# Designing a minibinder against a DUF3996 domain-containing protein

The target is a DUF3996 domain-containing protein from Bacteria candidate phyla.

Target sequence: MTKKLFILGIIMGLWAIPITAQERPSKDLSQDRTLGIGLQAPCAFSFRYWLTEGFGLELNGFVISIGNFTSGCVAGKVLLRLADTDVFDFYTIFEANIHIGEYWGGPSVGDIALKAGMELSVLPSLAINLEFGEALLFGPGGVSATPAVSLGLHYYFVRTPQPQPAE

Starting binder: DEEEEYFKLRFSLILAFLKILMKIIKKLKEAGDDEEKKIKYAFKIFKLFFIYFLISLYVQYIYYYYKN

Backbone model:
Amino acid sequence: MTKKLFILGIIMGLWAIPITAQERPSKDLSQDRTLGIGLQAPCAFSFRYWLTEGFGLELNGFVISIGNFTSGCVAGKVLLRLADTDVFDFYTIFEANIHIGEYWGGPSVGDIALKAGMELSVLPSLAINLEFGEALLFGPGGVSATPAVSLGLHYYFVRTPQPQPAE
Amino acid sequence: DEEEEYFKLRFSLILAFLKILMKIIKKLKEAGDDEEKKIKYAFKIFKLFFIYFLISLYVQYIYYYYKN
Repeated sequence: MTKKLFILGIIMGLWAIPITAQERPSKDLSQDRTLGIGLQAPCAFSFRYWLTEGFGLELNGFVISIGNFTSGCVAGKVLLRLADTDVFDFYTIFEANIHIGEYWGGPSVGDIALKAGMELSVLPSLAINLEFGEALLFGPGGVSATPAVSLGLHYYFVRTPQPQPAE
Repeated sequence: DEEEEYFKLRFSLILAFLKILMKIIKKLKEAGDDEEKKIKYAFKIFKLFFIYFLISLYVQYIYYYYKN
């Protein structure tokens, strides 16, 4: 029973390869790398770094330890931008998440996910995003599949002037 | 038995989702440098993930509602 879910996880990961094969020409935004910090629910503090126009990495994490209660996570994401405009972009995410303690009250130890997201620039340096997909949860009882959603807010450090550079 | 039917349903849904995703990815790759088509198919992929998320959520809700 769980063998089919493991195979699906591998297939989900392998199908990200065709998306990554798309090359993007250099962009005249004068910023090939965009560094963002912020929040990404449910795995909280977020560090997002676009290495190229089409390829980015993200680290998420938090740990709360109060008395005998410990809850947290550490997640790594590969981001693949499919298309972009000056205001929003579309991307896909492959995510691995390690669960710490009683993550969301459950006994799970981690998950992997495949998602798609949209990021909207609400201010020159500030963007929100919404990501949807499916995750495979790993726990003591085996592997289960579950819907996944994530909502985030990132402040990007901008190195170049905006489209209308004004003082 | 009901658990087995649930896992079979989710497996079938994931396979159907992946088949549709591959078709749209093919069209996205065929768009090349056509910016309008790239945005069009990127948005279709985003919509596909969103629709699948809703279906996945509904199936999970129904299963656990009747289990409890």

Every structure and outcome here is computed, and none has been measured in a laboratory.

## Phe50Ile and Phe53Leu

Problem: What happens when Phe50Ile and Phe53Leu shrink two side chains on the binder's second helix?

Solution: The variant comes out far behind the starting design, which remains the incumbent. Originally both rings touch target Phe132, and binder Phe53 also covers target Pro147, Ala148 and Val149. Without them the prediction finds no reliable placement, suggesting that greasiness alone is insufficient here.

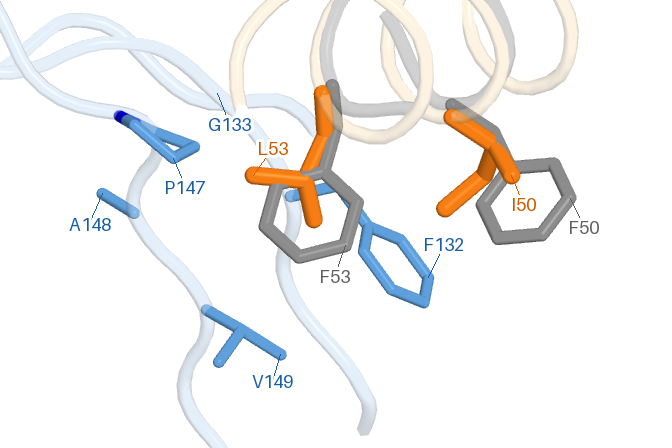
Phe50Ile and Phe53Leu are overlaid near target Phe132 and Pro147, with old side chains gray, new ones orange and target residues blue. Here and below, any dashes link polar atoms that lie close in one sampled model; the text follows the consensus of the predictions, so the two can differ.

## Leu28Tyr

Problem: How does Leu28Tyr, on the first helix, fare?

Solution: It comes out ahead in the prediction and becomes the incumbent. Leucine only rests against target Leu82. Tyrosine keeps that contact and hydrogen-bonds to the same residue's backbone, so the gain probably comes from pairing a nonpolar ring with a polar tip.

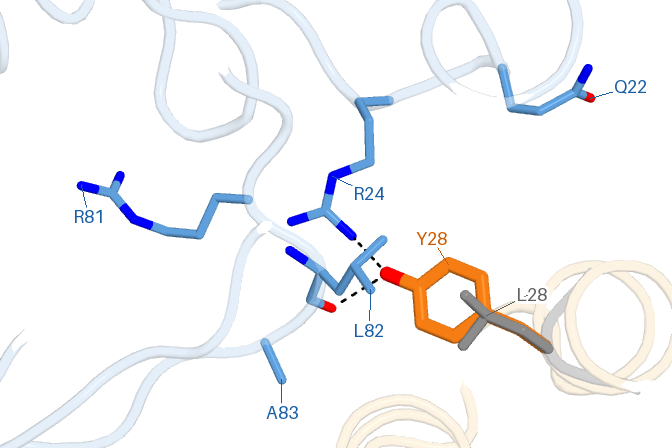
Leu28Tyr is shown beside target Arg81, Leu82 and Ala83.

## Glu4Ile and Tyr52Arg

Problem: What follows from combining Glu4Ile with Tyr52Arg?

Solution: The pair falls far behind, and the incumbent stays. Binder Glu4 only grazes target Met1, whereas Tyr52 lies against target Glu134 and hydrogen-bonds to it. Arginine could in principle pair with that acid, yet no dependable complex emerges. Either replacement could be responsible.

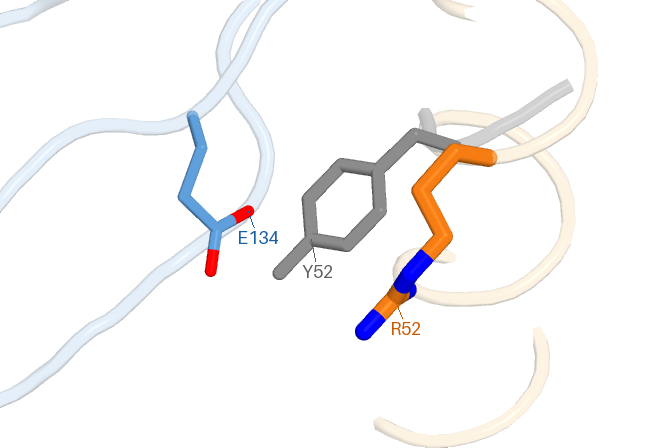
Tyr52Arg is overlaid beside target Glu134.

## Phe53Leu

Problem: What does Phe53Leu do by itself?

Solution: The prediction puts it far behind, so Phe53 is kept. Leucine still reaches target Phe132 and Val149 but loses Pro147 and Ala148. The broad ring apparently spans a patch that the smaller side chain only partly covers.

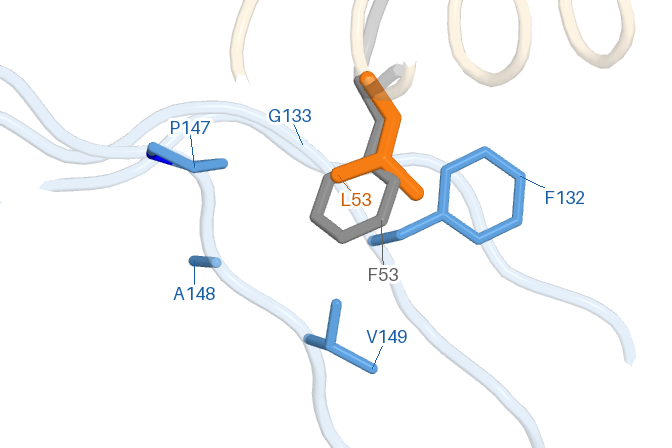
Phe53Leu is shown among target Phe132, Pro147, Ala148 and Val149.

## Ile45Phe and Phe49Thr

Problem: What if Ile45Phe and Phe49Thr move a ring one turn along the second helix?

Solution: This variant finishes plainly behind and is dropped. Binder Phe45 keeps target Leu82 and adds Thr92 and Ala116, while binder Tyr28 picks up target Gln22. Binder Thr49 retains target Ala116 and gains Phe132 but gives up Leu114 and Lys115, a loss that may outweigh the additions.

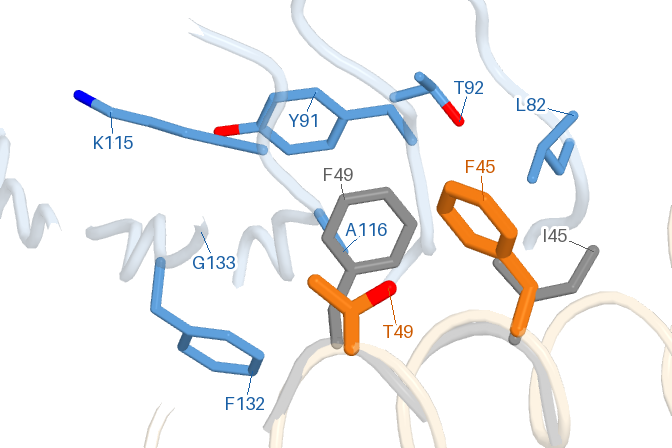
Ile45Phe and Phe49Thr are shown near target Leu82, Thr92 and Ala116.

## Tyr28Ile

Problem: Where does Tyr28Ile leave the design?

Solution: It lands far behind, and tyrosine stays. Isoleucine loses both the packing and the hydrogen bond at target Leu82, merely brushing Gln22. Since leucine also reaches Leu82, isoleucine's branching close to the backbone may be a poor shape here.

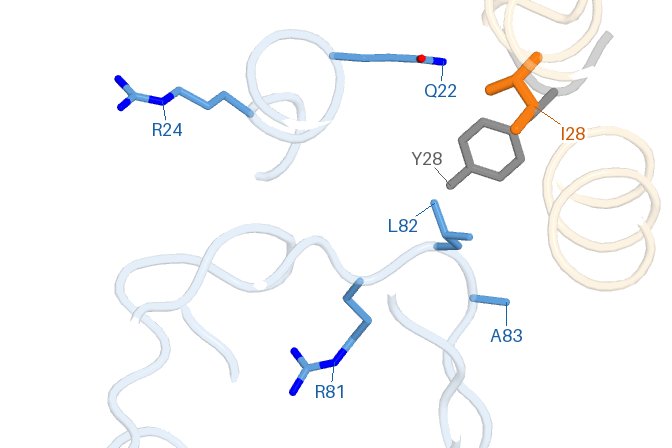
Tyr28Ile is shown near target Gln22 and Leu82.

## Phe49Arg and Ser56Ala

Problem: How do Phe49Arg and Ser56Ala fare together?

Solution: They trail far behind and are discarded. Binder Arg49 leaves target Leu114 and Lys115, hydrogen-bonding instead to Thr92 and the Trp15 backbone. Binder Ala56 lacks the hydroxyl that bonded to target Glu134. The binder shifts, gaining a salt bridge from its Glu3 to target Lys4 while its Arg10 leaves target Ala145. The new polar contacts seemingly cannot make up for the old ones.

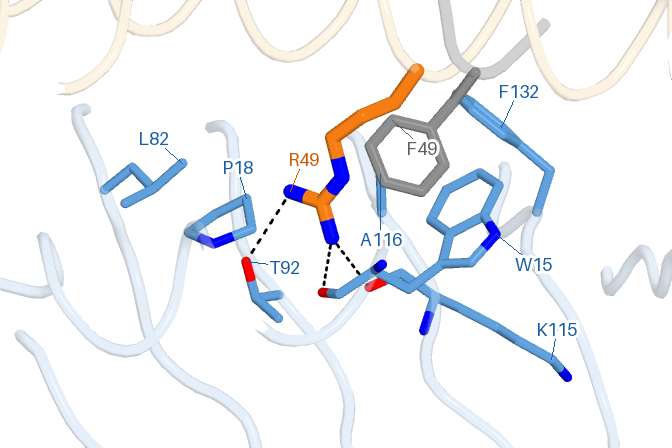
Phe49Arg is shown among target Trp15, Thr92 and Ala116.

## Ala42Ile

Problem: What is the effect of Ala42Ile on the second helix?

Solution: The variant comes out far behind, with no trustworthy docking, so alanine remains. Its methyl group sits against target Leu82, probably too closely to leave room for isoleucine.

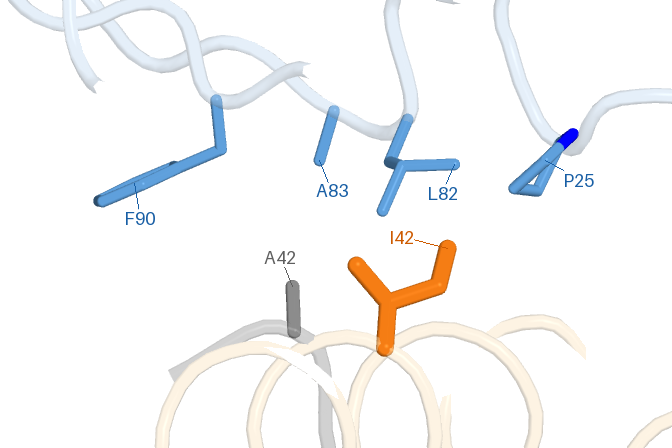
Ala42Ile is shown near target Leu82, Ala83 and Phe90.

## Glu4Thr and Arg10Lys

Problem: What comes of Glu4Thr and Arg10Lys on the first helix?

Solution: The incumbent holds, with this pair far behind. Binder Thr4 loses a faint touch on target Met1. Binder Lys10 preserves arginine's salt bridge to target Glu134 and its packing and backbone hydrogen bond at Ala145. Binder Ile14 slips off target Glu134, but these small differences hardly explain the drop.

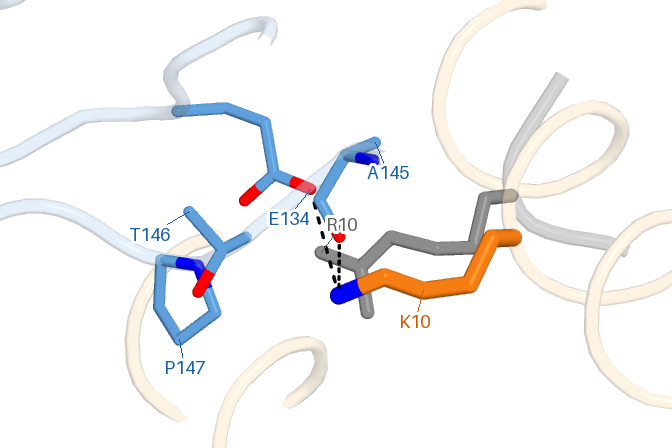
Arg10Lys is shown beside target Glu134 and Ala145.

## Phe11Pro and Ile45Asn

Problem: How does the binder respond to Phe11Pro with Ile45Asn?

Solution: It falls far behind in the prediction, and neither replacement is kept. Binder Phe11 normally meets target Leu8, and Ile45 meets target Leu82, but the variant has no convincing placement. Proline may disrupt the first helix, and polar asparagine may suit a leucine neighbour poorly.

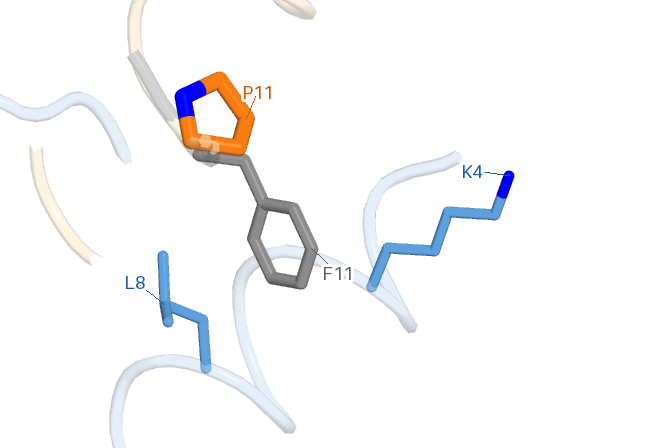
Phe11Pro is overlaid near target Lys4 and Leu8.

## Phe50Ile and Gln60Leu

Problem: What happens when Phe50Ile is paired with Gln60Leu?

Solution: The variant ends far behind and is set aside, again without a reliable complex. It removes the ring that touches target Phe132 and the amide that hydrogen-bonds to target Thr146 beside Pro147. Both variants carrying Phe50Ile lose their placement, which casts suspicion on it, though it is never tested alone.

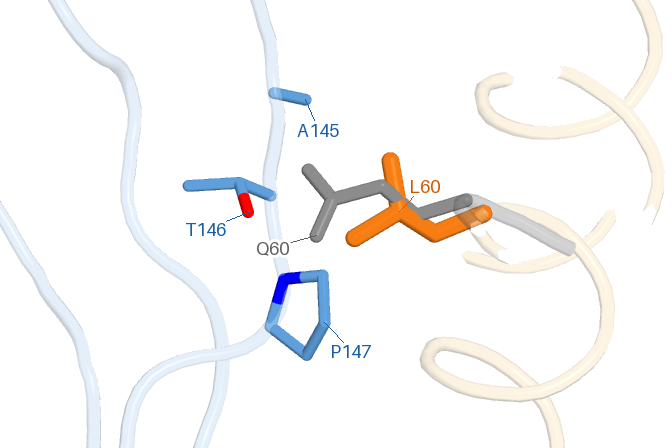
Gln60Leu is shown near target Thr146 and Pro147.

## Leu18Tyr

Problem: What does Leu18Tyr do on the first helix?

Solution: It comes out about level, so the incumbent stays. Leucine skims target Met12 and Leu114, while tyrosine settles against Trp15. The binder shifts: its Ile39 gains target Thr85, its Arg10 loses the bond to target Ala145, and its Ile14 leaves target Glu134. Gains and losses may cancel.

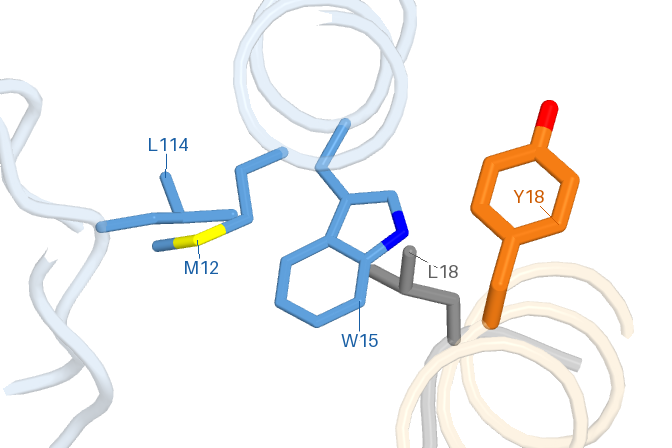
Leu18Tyr is shown among target Met12, Trp15 and Leu114.

## Ile14Thr and Leu18Met

Problem: How do Ile14Thr and Leu18Met compare with the incumbent?

Solution: They come out far behind and are dropped. Binder Ile14 packs against target Leu8 and Glu134, but neither new side chain holds a lasting contact. The binder moves, breaking hydrogen bonds from its Arg10 to target Ala145 and its Tyr52 to target Glu134. Smaller, polar threonine may leave this region unsupported.

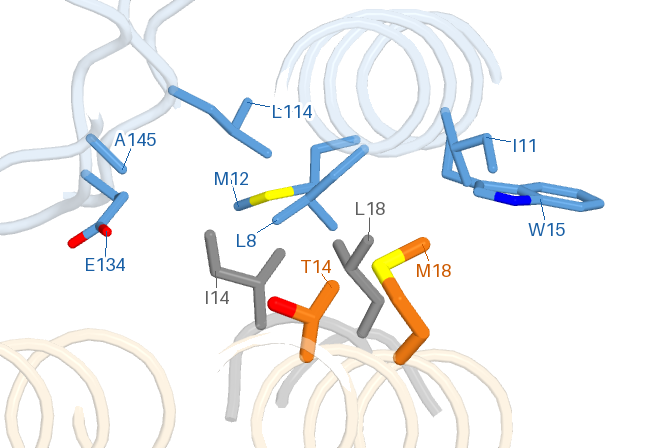
Ile14Thr and Leu18Met are shown near target Leu8, Leu114 and Glu134.

## Leu18Met and Gln60Arg

Problem: What changes when Leu18Met is joined by Gln60Arg?

Solution: The prediction places this variant plainly behind, leaving the incumbent in place. Binder Met18 now reaches target Trp15, and Arg60 preserves glutamine's contacts with target Thr146 and Pro147. Binder Ile14 loses target Glu134, but the contacts offer no clear explanation.

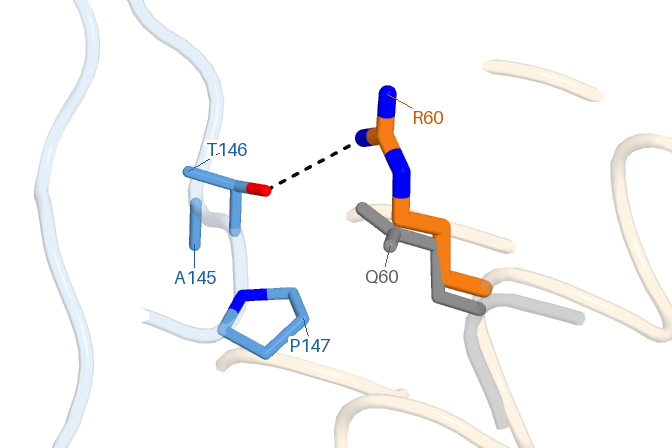
Gln60Arg is shown beside target Thr146 and Pro147.

## Phe49Met and Gln60Arg

Problem: And if Gln60Arg accompanies Phe49Met?

Solution: That pair finishes far behind and is not kept. Methionine retains the ring's partners, target Leu114, Lys115 and Ala116, and binder Phe53 adds target Gly133. However, binder Arg60 loses the hydrogen bond to target Thr146, and Tyr52 its bond to target Glu134. A flexible chain may brace the helix less well than a ring.

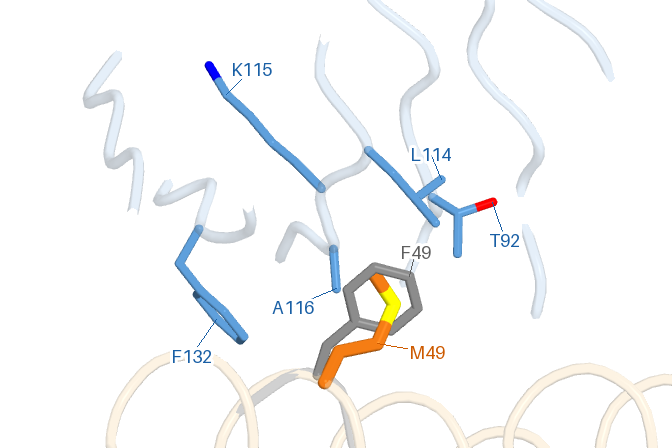
Phe49Met is overlaid near target Leu114, Lys115 and Ala116.

## Phe7Leu and Leu57Ala

Problem: What results from trimming both helices with Phe7Leu and Leu57Ala?

Solution: The variant comes out ahead and takes over as incumbent. Binder Leu7 keeps target Ser144 but releases Leu5, and binder Ala57 still touches target Pro147. Less bulk may ease the fit, though the contacts do not explain the gain and neither replacement can claim it alone.

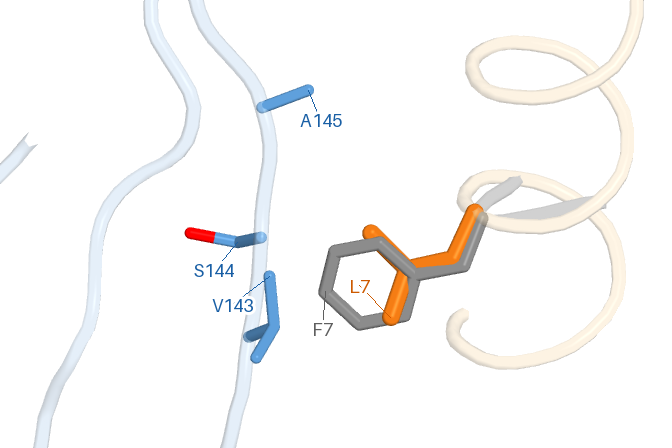
Phe7Leu is overlaid beside target Val143, Ser144 and Ala145.

## Phe17Trp and Tyr52His

Problem: How does the design fare with Phe17Trp and Tyr52His?

Solution: It moves ahead in the prediction, and both replacements enter the incumbent. Binder Phe17 hardly reaches target Leu114, whereas the larger tryptophan packs against Leu114 and Glu134. Binder His52 keeps tyrosine's hydrogen bond to target Glu134 without its packing, and binder Phe11 loses target Leu136. The pair may share out the space around that acid better.

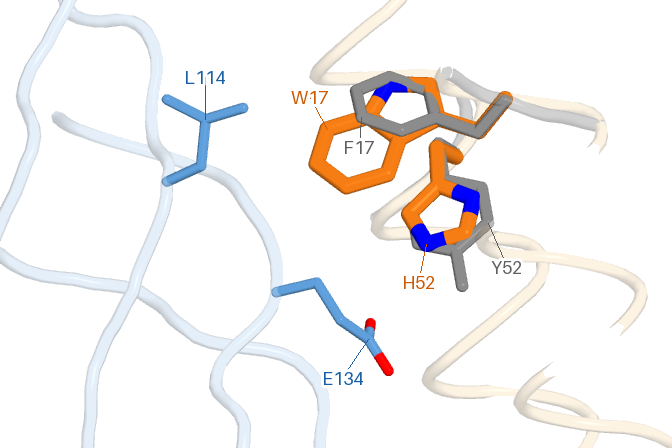
Phe17Trp and Tyr52His are overlaid beside target Leu114 and Glu134.

## Glu35Asn and Ile45Gly

Problem: What do Glu35Asn and Ile45Gly do on the second helix?

Solution: They come out far behind, and the incumbent stands. Binder position 35 has no lasting contact either way. Binder Gly45 loses target Leu82 and only brushes Phe90. The binder shifts, its Trp17 trading target Glu134 for Thr92 and Lys115 and its Phe49 leaving target Leu114. Glycine plausibly opens a gap and loosens the helix.

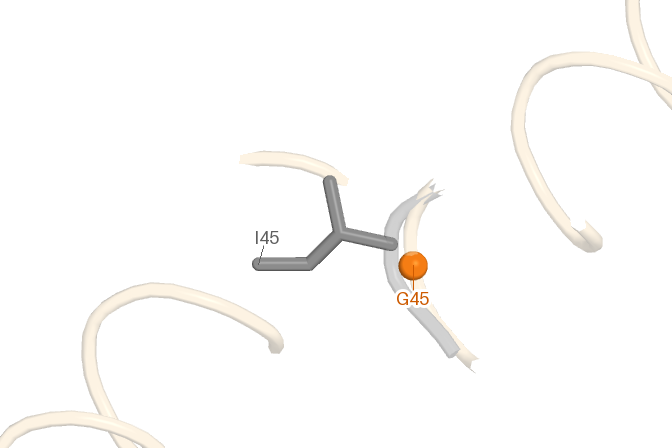
Ile45Gly is overlaid with no target residue close enough to be drawn.

## What this target wants from a binder

The best design carries Phe7Leu, Phe17Trp, Leu28Tyr, Tyr52His and Leu57Ala. It comes out far ahead of the start, with a confidently predicted interface.

Final binder: DEEEEYLKLRFSLILAWLKILMKIIKKYKEAGDDEEKKIKYAFKIFKLFFIHFLISAYVQYIYYYYKN

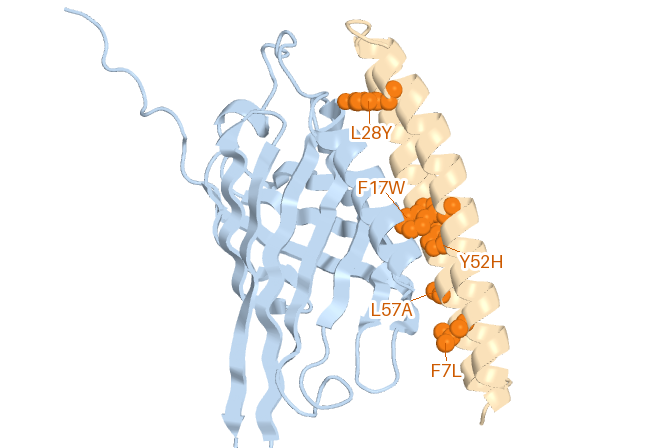
The final complex shows the target in pale blue and the binder in pale orange, with changed side chains as orange spheres.

The predictions favor an aromatic face on the binder's second helix, with Phe46, Phe49, Phe50 and Phe53 covering the target's strands around Ala116, Phe132 and Pro147. Of these, only Phe53 is tested alone, and Phe46 is never varied. Around target Leu82, they favor a small binder Ala42, a nonpolar Ile45 and a Tyr28 that bonds to the backbone.

In the favored arrangement, target Glu134 receives a salt bridge from binder Arg10, hydrogen bonds from His52 and Ser56, and packing from Ile14 and Trp17. Binder Gln60 bonds to target Thr146, while the smaller Leu7 and Ala57 are favored as a pair.

The predictions argue against isoleucine at binder positions 28 and 42 and leucine at 53. Less certainly, since these replacements come in pairs, they discourage removing the rings at 49 and 50, putting proline or glycine in the helices, and using arginine at 52 or 60.